A minibinder against a polyketide cyclase

The starting design is a 66-residue minibinder with this sequence: MRRYRREGERVVPDGNGRPVAVRFQLEIITRLDDDDPWFTVIITLVLEPADPEVAARSPDRVVFRN

Its target is a polyketide cyclase, or possibly one domain of it: MPYPQAKVIAYLADFAHAVDWDPGTVSCERLGEGTVGEGSRWHNVTEFRGRRTELTYRLDTYTPDRLVFSGVSKTAETTDDLSFTPGAGSTVITYHATIRFKGLSALASPVLHREFERLGDEITTTMPRAVAQALG

The binder's third strand pairs, backbone to backbone, with the target strand running from I93 to F101. Binder residues V22, F24, L26 and I28 lie along the target's neighbouring helical surface, while R6, R10 and R61 form salt bridges with the target's E117 or D121. All structures and binding outcomes here are a model's predictions, not measurements.

1. V62->I, in the fourth strand, leaves predicted affinity about the same. Isoleucine still rests against target T124 and keeps the backbone hydrogen bond to D121, though it no longer packs against D121. The extra methyl group brings no evident benefit, and valine stays.

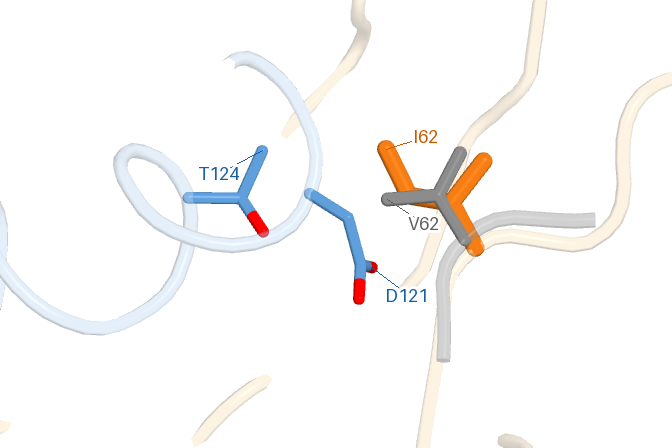
V62->I beside target D121 and T124, with the old side chain gray, the new one orange and target residues blue. The close-ups each come from a single predicted structure, whose polar contacts are dashed; the description keeps to bonds found in a majority of the models.

2. I28->S, in the second strand, ranks level with the starting design and is not kept. Serine gives up the contact with target H113, and binder R6 loses its salt bridge to E117. Binder L26 now reaches target H113 and binder F24 reaches F116, which may compensate.

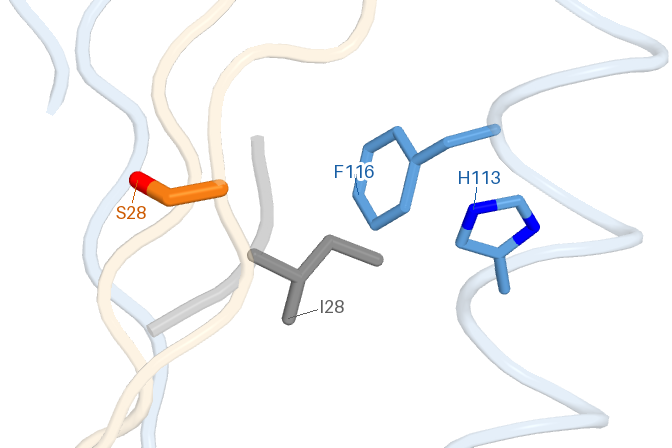
I28->S with target H113 and F116.

3. L47->N, in the third strand, is predicted to strengthen binding and becomes the best design so far. Asparagine keeps the backbone pairing with target I93 but loses leucine's contacts with target M1, M127 and P128. The binder also shifts: its Y4 leaves target H113 and hydrogen-bonds to D121 instead of E117, while its R2 takes up H113. The gain may owe more to this repositioning than to asparagine's own contacts.

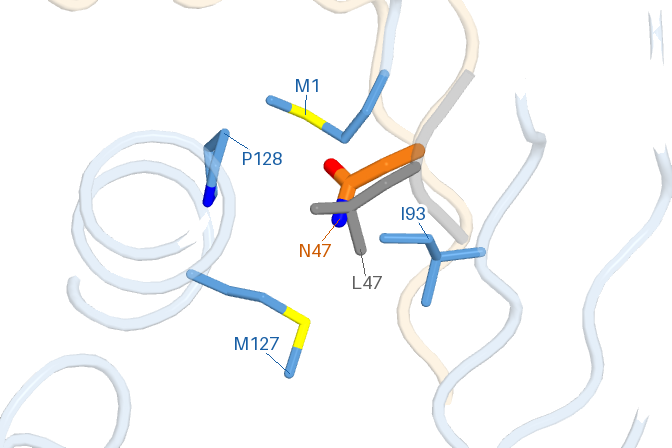
L47->N among target M1, I93, M127 and P128.

4. With Q25->E, in the second strand, the ranking hardly moves. Neither side chain makes a lasting contact with the target, so the added charge has no apparent partner there. Glutamine is retained.

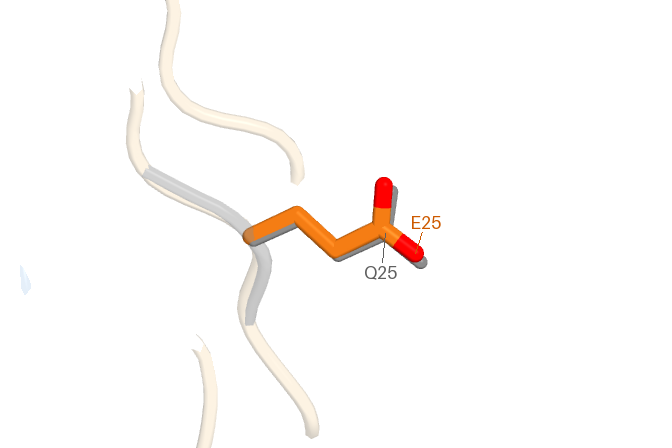
Q25->E, with no target residue near enough to draw.

5. E48->M, in the third strand, makes no appreciable difference to predicted binding and is set aside. Both side chains lean on target V92, suggesting that this contact does not depend on charge.

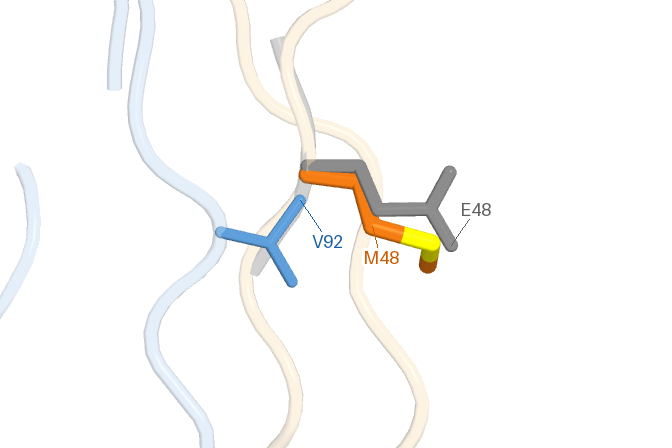
E48->M next to target V92.

6. The loop replacement P37->I ranks worse than the best design so far. Proline only grazes the target, whereas isoleucine touches target S109 and forms a backbone hydrogen bond with F101. Elsewhere, binder T30 loses a hydrogen bond to target H113, and binder R65 a salt bridge to E117. These losses, or the loss of proline's rigidity, may outweigh the local gains.

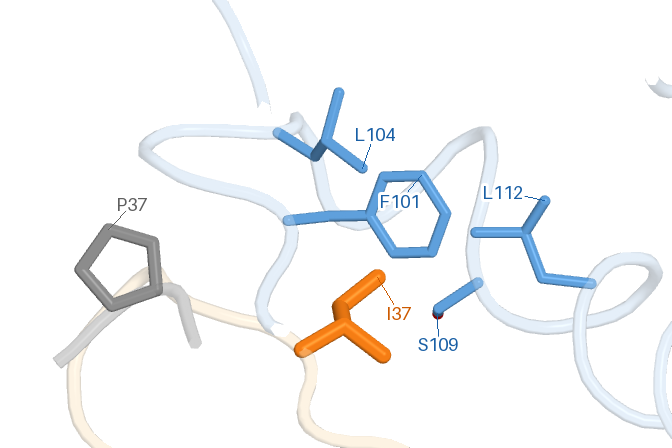
P37->I near target F101, L104, S109 and L112, with the old binder laid onto the new pose.

7. V12->D, in the first strand, is about equal by the score and is not adopted. Valine lies against target P128 and R129; aspartate leaves P128 but adds a salt bridge to R129. The new ion pair may offset both the lost packing and a lost backbone hydrogen bond between binder G15 and target A132.

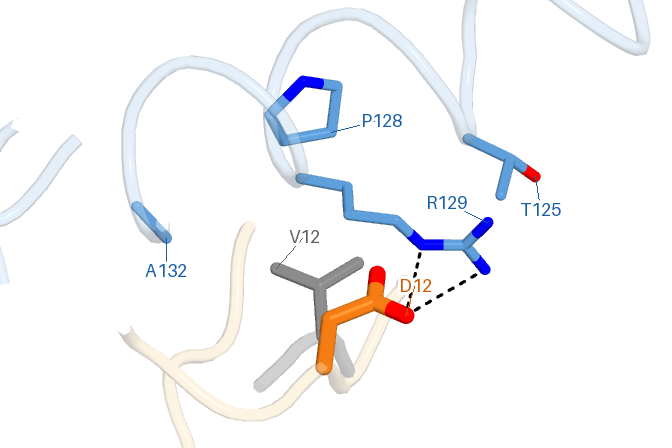
V12->D with target T125, P128, R129 and A132.

8. With I29->V/N47->L, the modelled interface improves, and both replacements are carried forward. The restored leucine keeps the pairing with target I93 and again covers M127 and P128, while binder position 29, in the second strand, has no stable contact before or after. Nonpolar packing at 47 plausibly helps now that the binder has shifted, but this variant cannot separate the two replacements.

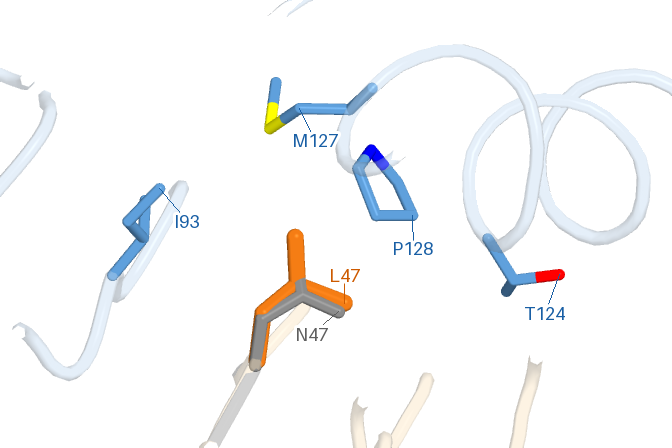
N47->L among target I93, T124, M127 and P128.

9. E9->Y, in the first strand, increases predicted affinity and joins the best design so far. Neither glutamate nor tyrosine steadily touches the target, so the contacts do not explain the gain.

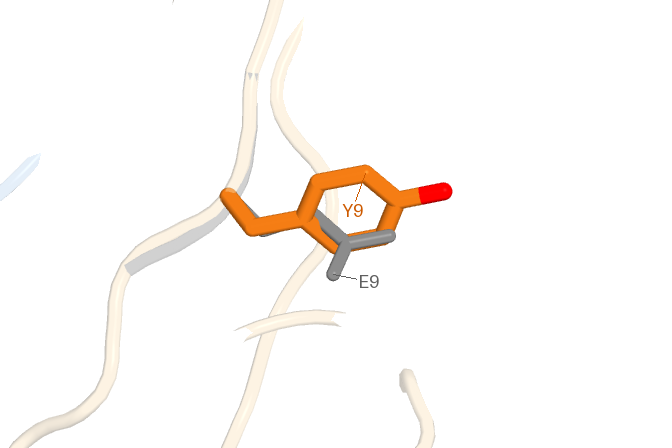
E9->Y, with no target residue within drawing distance.

10. F39->L, in the third strand, ranks about the same, and phenylalanine stays. Leucine preserves the backbone pairing with target F101 and the packing against F101 and L112, but no longer reaches F116. Binder V41 gains contact with F101, perhaps helping a smaller hydrophobic residue suffice.

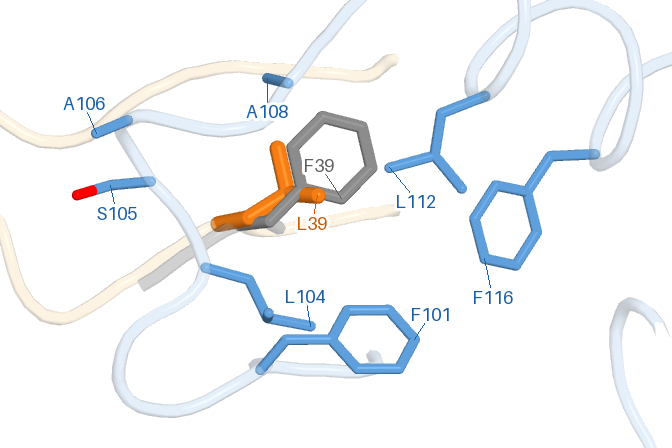
F39->L amid target residues including F101, L112 and F116.

11. R10->L/V12->A, both in the first strand, is predicted to weaken binding greatly. Arginine hydrogen-bonds to target T124 and T125; leucine touches T125 and P128, but its side chain cannot bond to hydroxyl groups. Alanine loses valine's hold on target P128 and R129, and binder R65 loses its salt bridge to E117. Weakening two neighbouring attachments probably explains the drop, though the share of each is unknown.

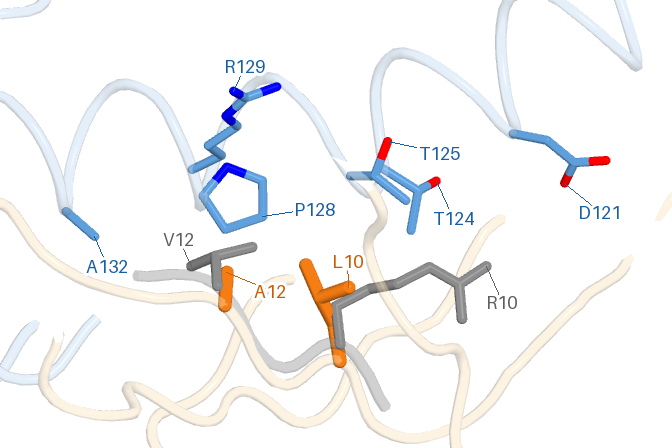
R10->L/V12->A facing target residues including T124, T125, P128 and R129.

12. Predicted affinity holds steady with P49->N, in the third strand, so proline remains. Where proline merely brushes the target, asparagine settles against target M1 and P2 and hydrogen-bonds to the M1 backbone. A bond at a chain end may do little more than replace one to water.

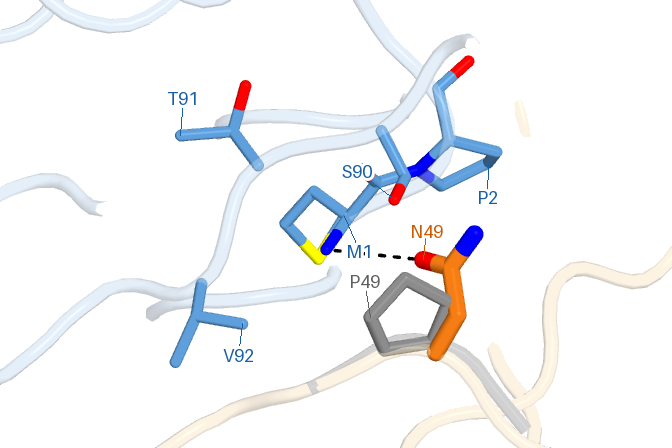
P49->N near target M1, P2, S90, T91 and V92.

13. R10->N/D14->L, in the first strand, is inferior by the score. The shorter asparagine bonds to target T124 but not T125. Leucine lies against target A132 and Q133, yet the backbone hydrogen bonds from binder positions 13 to 15 to those residues disappear. Either loss of polar contacts could be responsible.

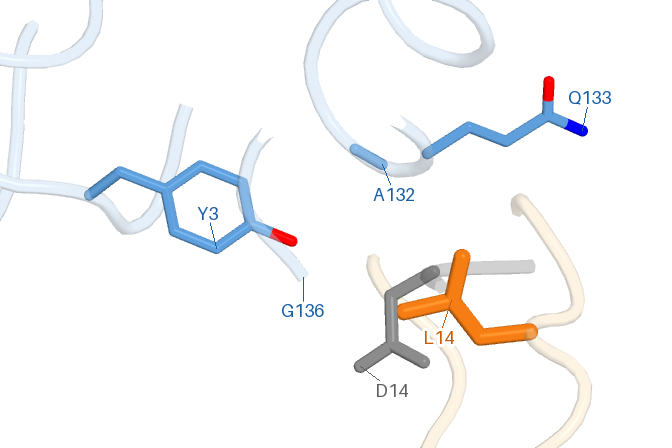
D14->L with target Y3, A132, Q133 and G136.

14. The modelled interface deteriorates with Y4->E/R6->V, also in the first strand. Tyrosine's hydrogen bond and arginine's salt bridge to target D121 both vanish. Valine makes no lasting contact, and glutamate brings a negative charge close to target E117. A poorer match to this acidic patch is the likely cause, even though binder R10 picks up a salt bridge to D121.

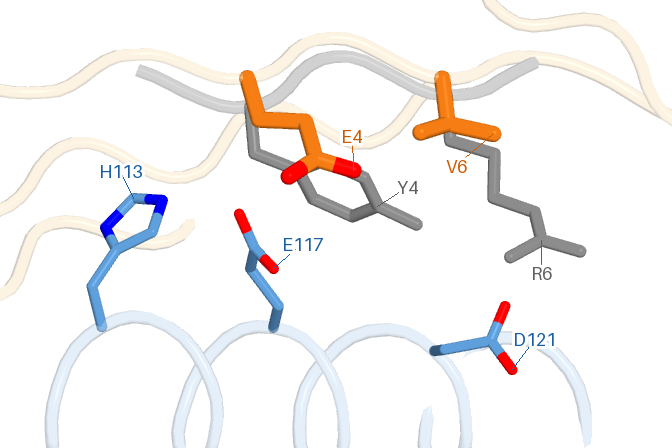
Y4->E/R6->V opposite target H113, E117 and D121.

15. L26->A/F39->L, in the second and third strands, ranks alongside the best design so far and is not kept. Alanine loses target G120 and only skims T124, while leucine at 39 keeps target F101 and trades L112 and F116 for L104. Binder I28 now meets G120, which may cushion the loss of bulk at 26.

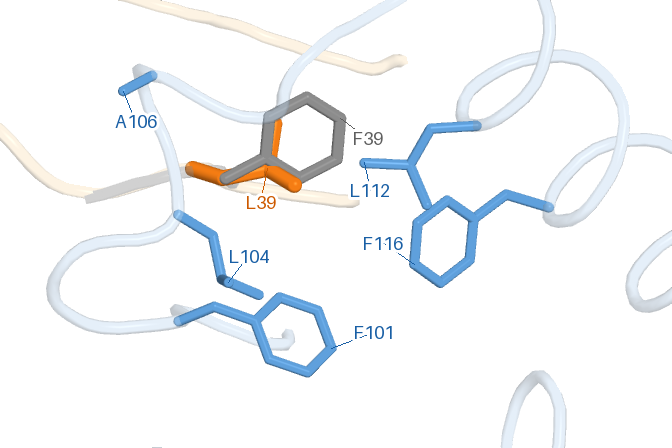
F39->L with target F101, L104, A106, L112 and F116.

16. P13->N, in the first strand, has little effect on predicted binding, and proline stays. Both residues hydrogen-bond to target Q133 through the backbone, which probably makes the side chain a minor matter.

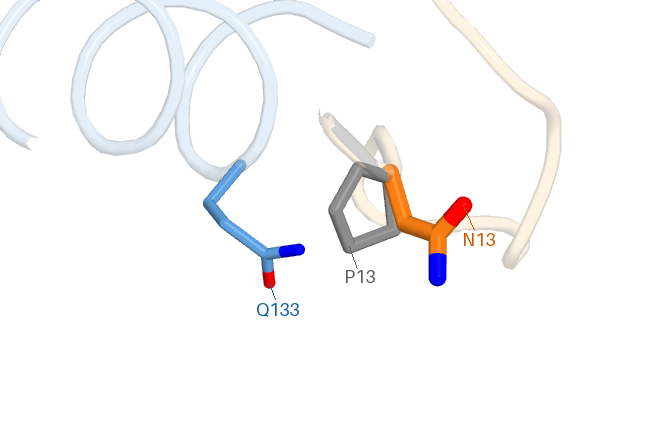
P13->N beside target Q133.

17. Predicted affinity decreases with N16->R/E48->L, in a loop and the third strand. Position 16 scarcely reaches target G136 either way, and leucine at 48 loses the contact with target V92. The binder shifts, costing its R10 the packing against T124 and T125, and its V12 that against P128. Since methionine is tolerated at 48, the shift seems a likelier cause than the lost charge alone, but neither replacement is isolated.

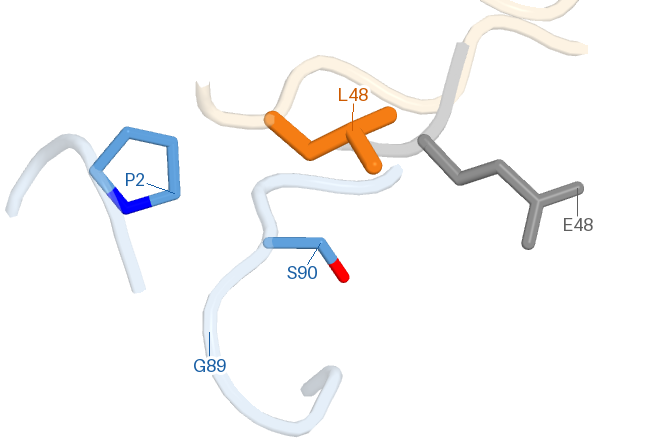
E48->L near target P2, G89 and S90, with the old binder laid onto the new pose.

The best design overall is variant 9, which carries E9->Y/I29->V relative to the start: MRRYRREGYRVVPDGNGRPVAVRFQLEIVTRLDDDDPWFTVIITLVLEPADPEVAARSPDRVVFRN

It ranks far better than the starting design, and its interface is predicted with confidence. Neither replacement steadily touches the target, although the binder sits differently than at the start, so direct contacts at these two positions cannot account for the gain.

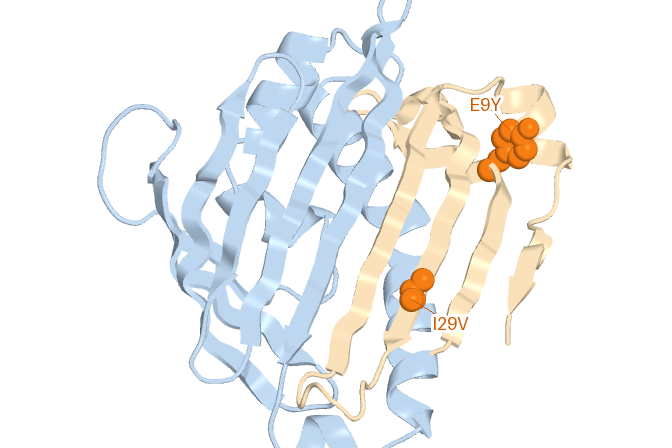
The final complex, with the target pale blue, the binder pale orange and the side chains of E9->Y/I29->V as orange spheres.

Against this target, the predictions favor a binder strand that pairs with target I93 to F101 through positions 39, 41, 43, 45 and 47. Hydrophobic side chains suit this strand: phenylalanine or leucine at 39 against target F101, valine at 41 against F116, leucine at 45 against Y95 and I123 and, in the final pose, leucine at 47 against M127 and P128. Binder F24, L26 and I28 cover the adjoining helical surface, though smaller residues are tolerated at 26 and, in the starting pose, at 28.

On the target's polar surface, the predictions favor binder Y4, R6 and R65 facing the acidic E117 and D121, and a long hydrogen-bond donor such as R10 reaching T124 and T125. Binder position 12 can meet target R129 with either valine or aspartate, and the backbone of positions 13 to 15 bonds to target A132 and Q133. The changes to avoid, mostly inferred from paired replacements, are adding negative charge near the acidic patch, stripping the first strand's polar contacts, and altering loops in ways that cost established contacts elsewhere.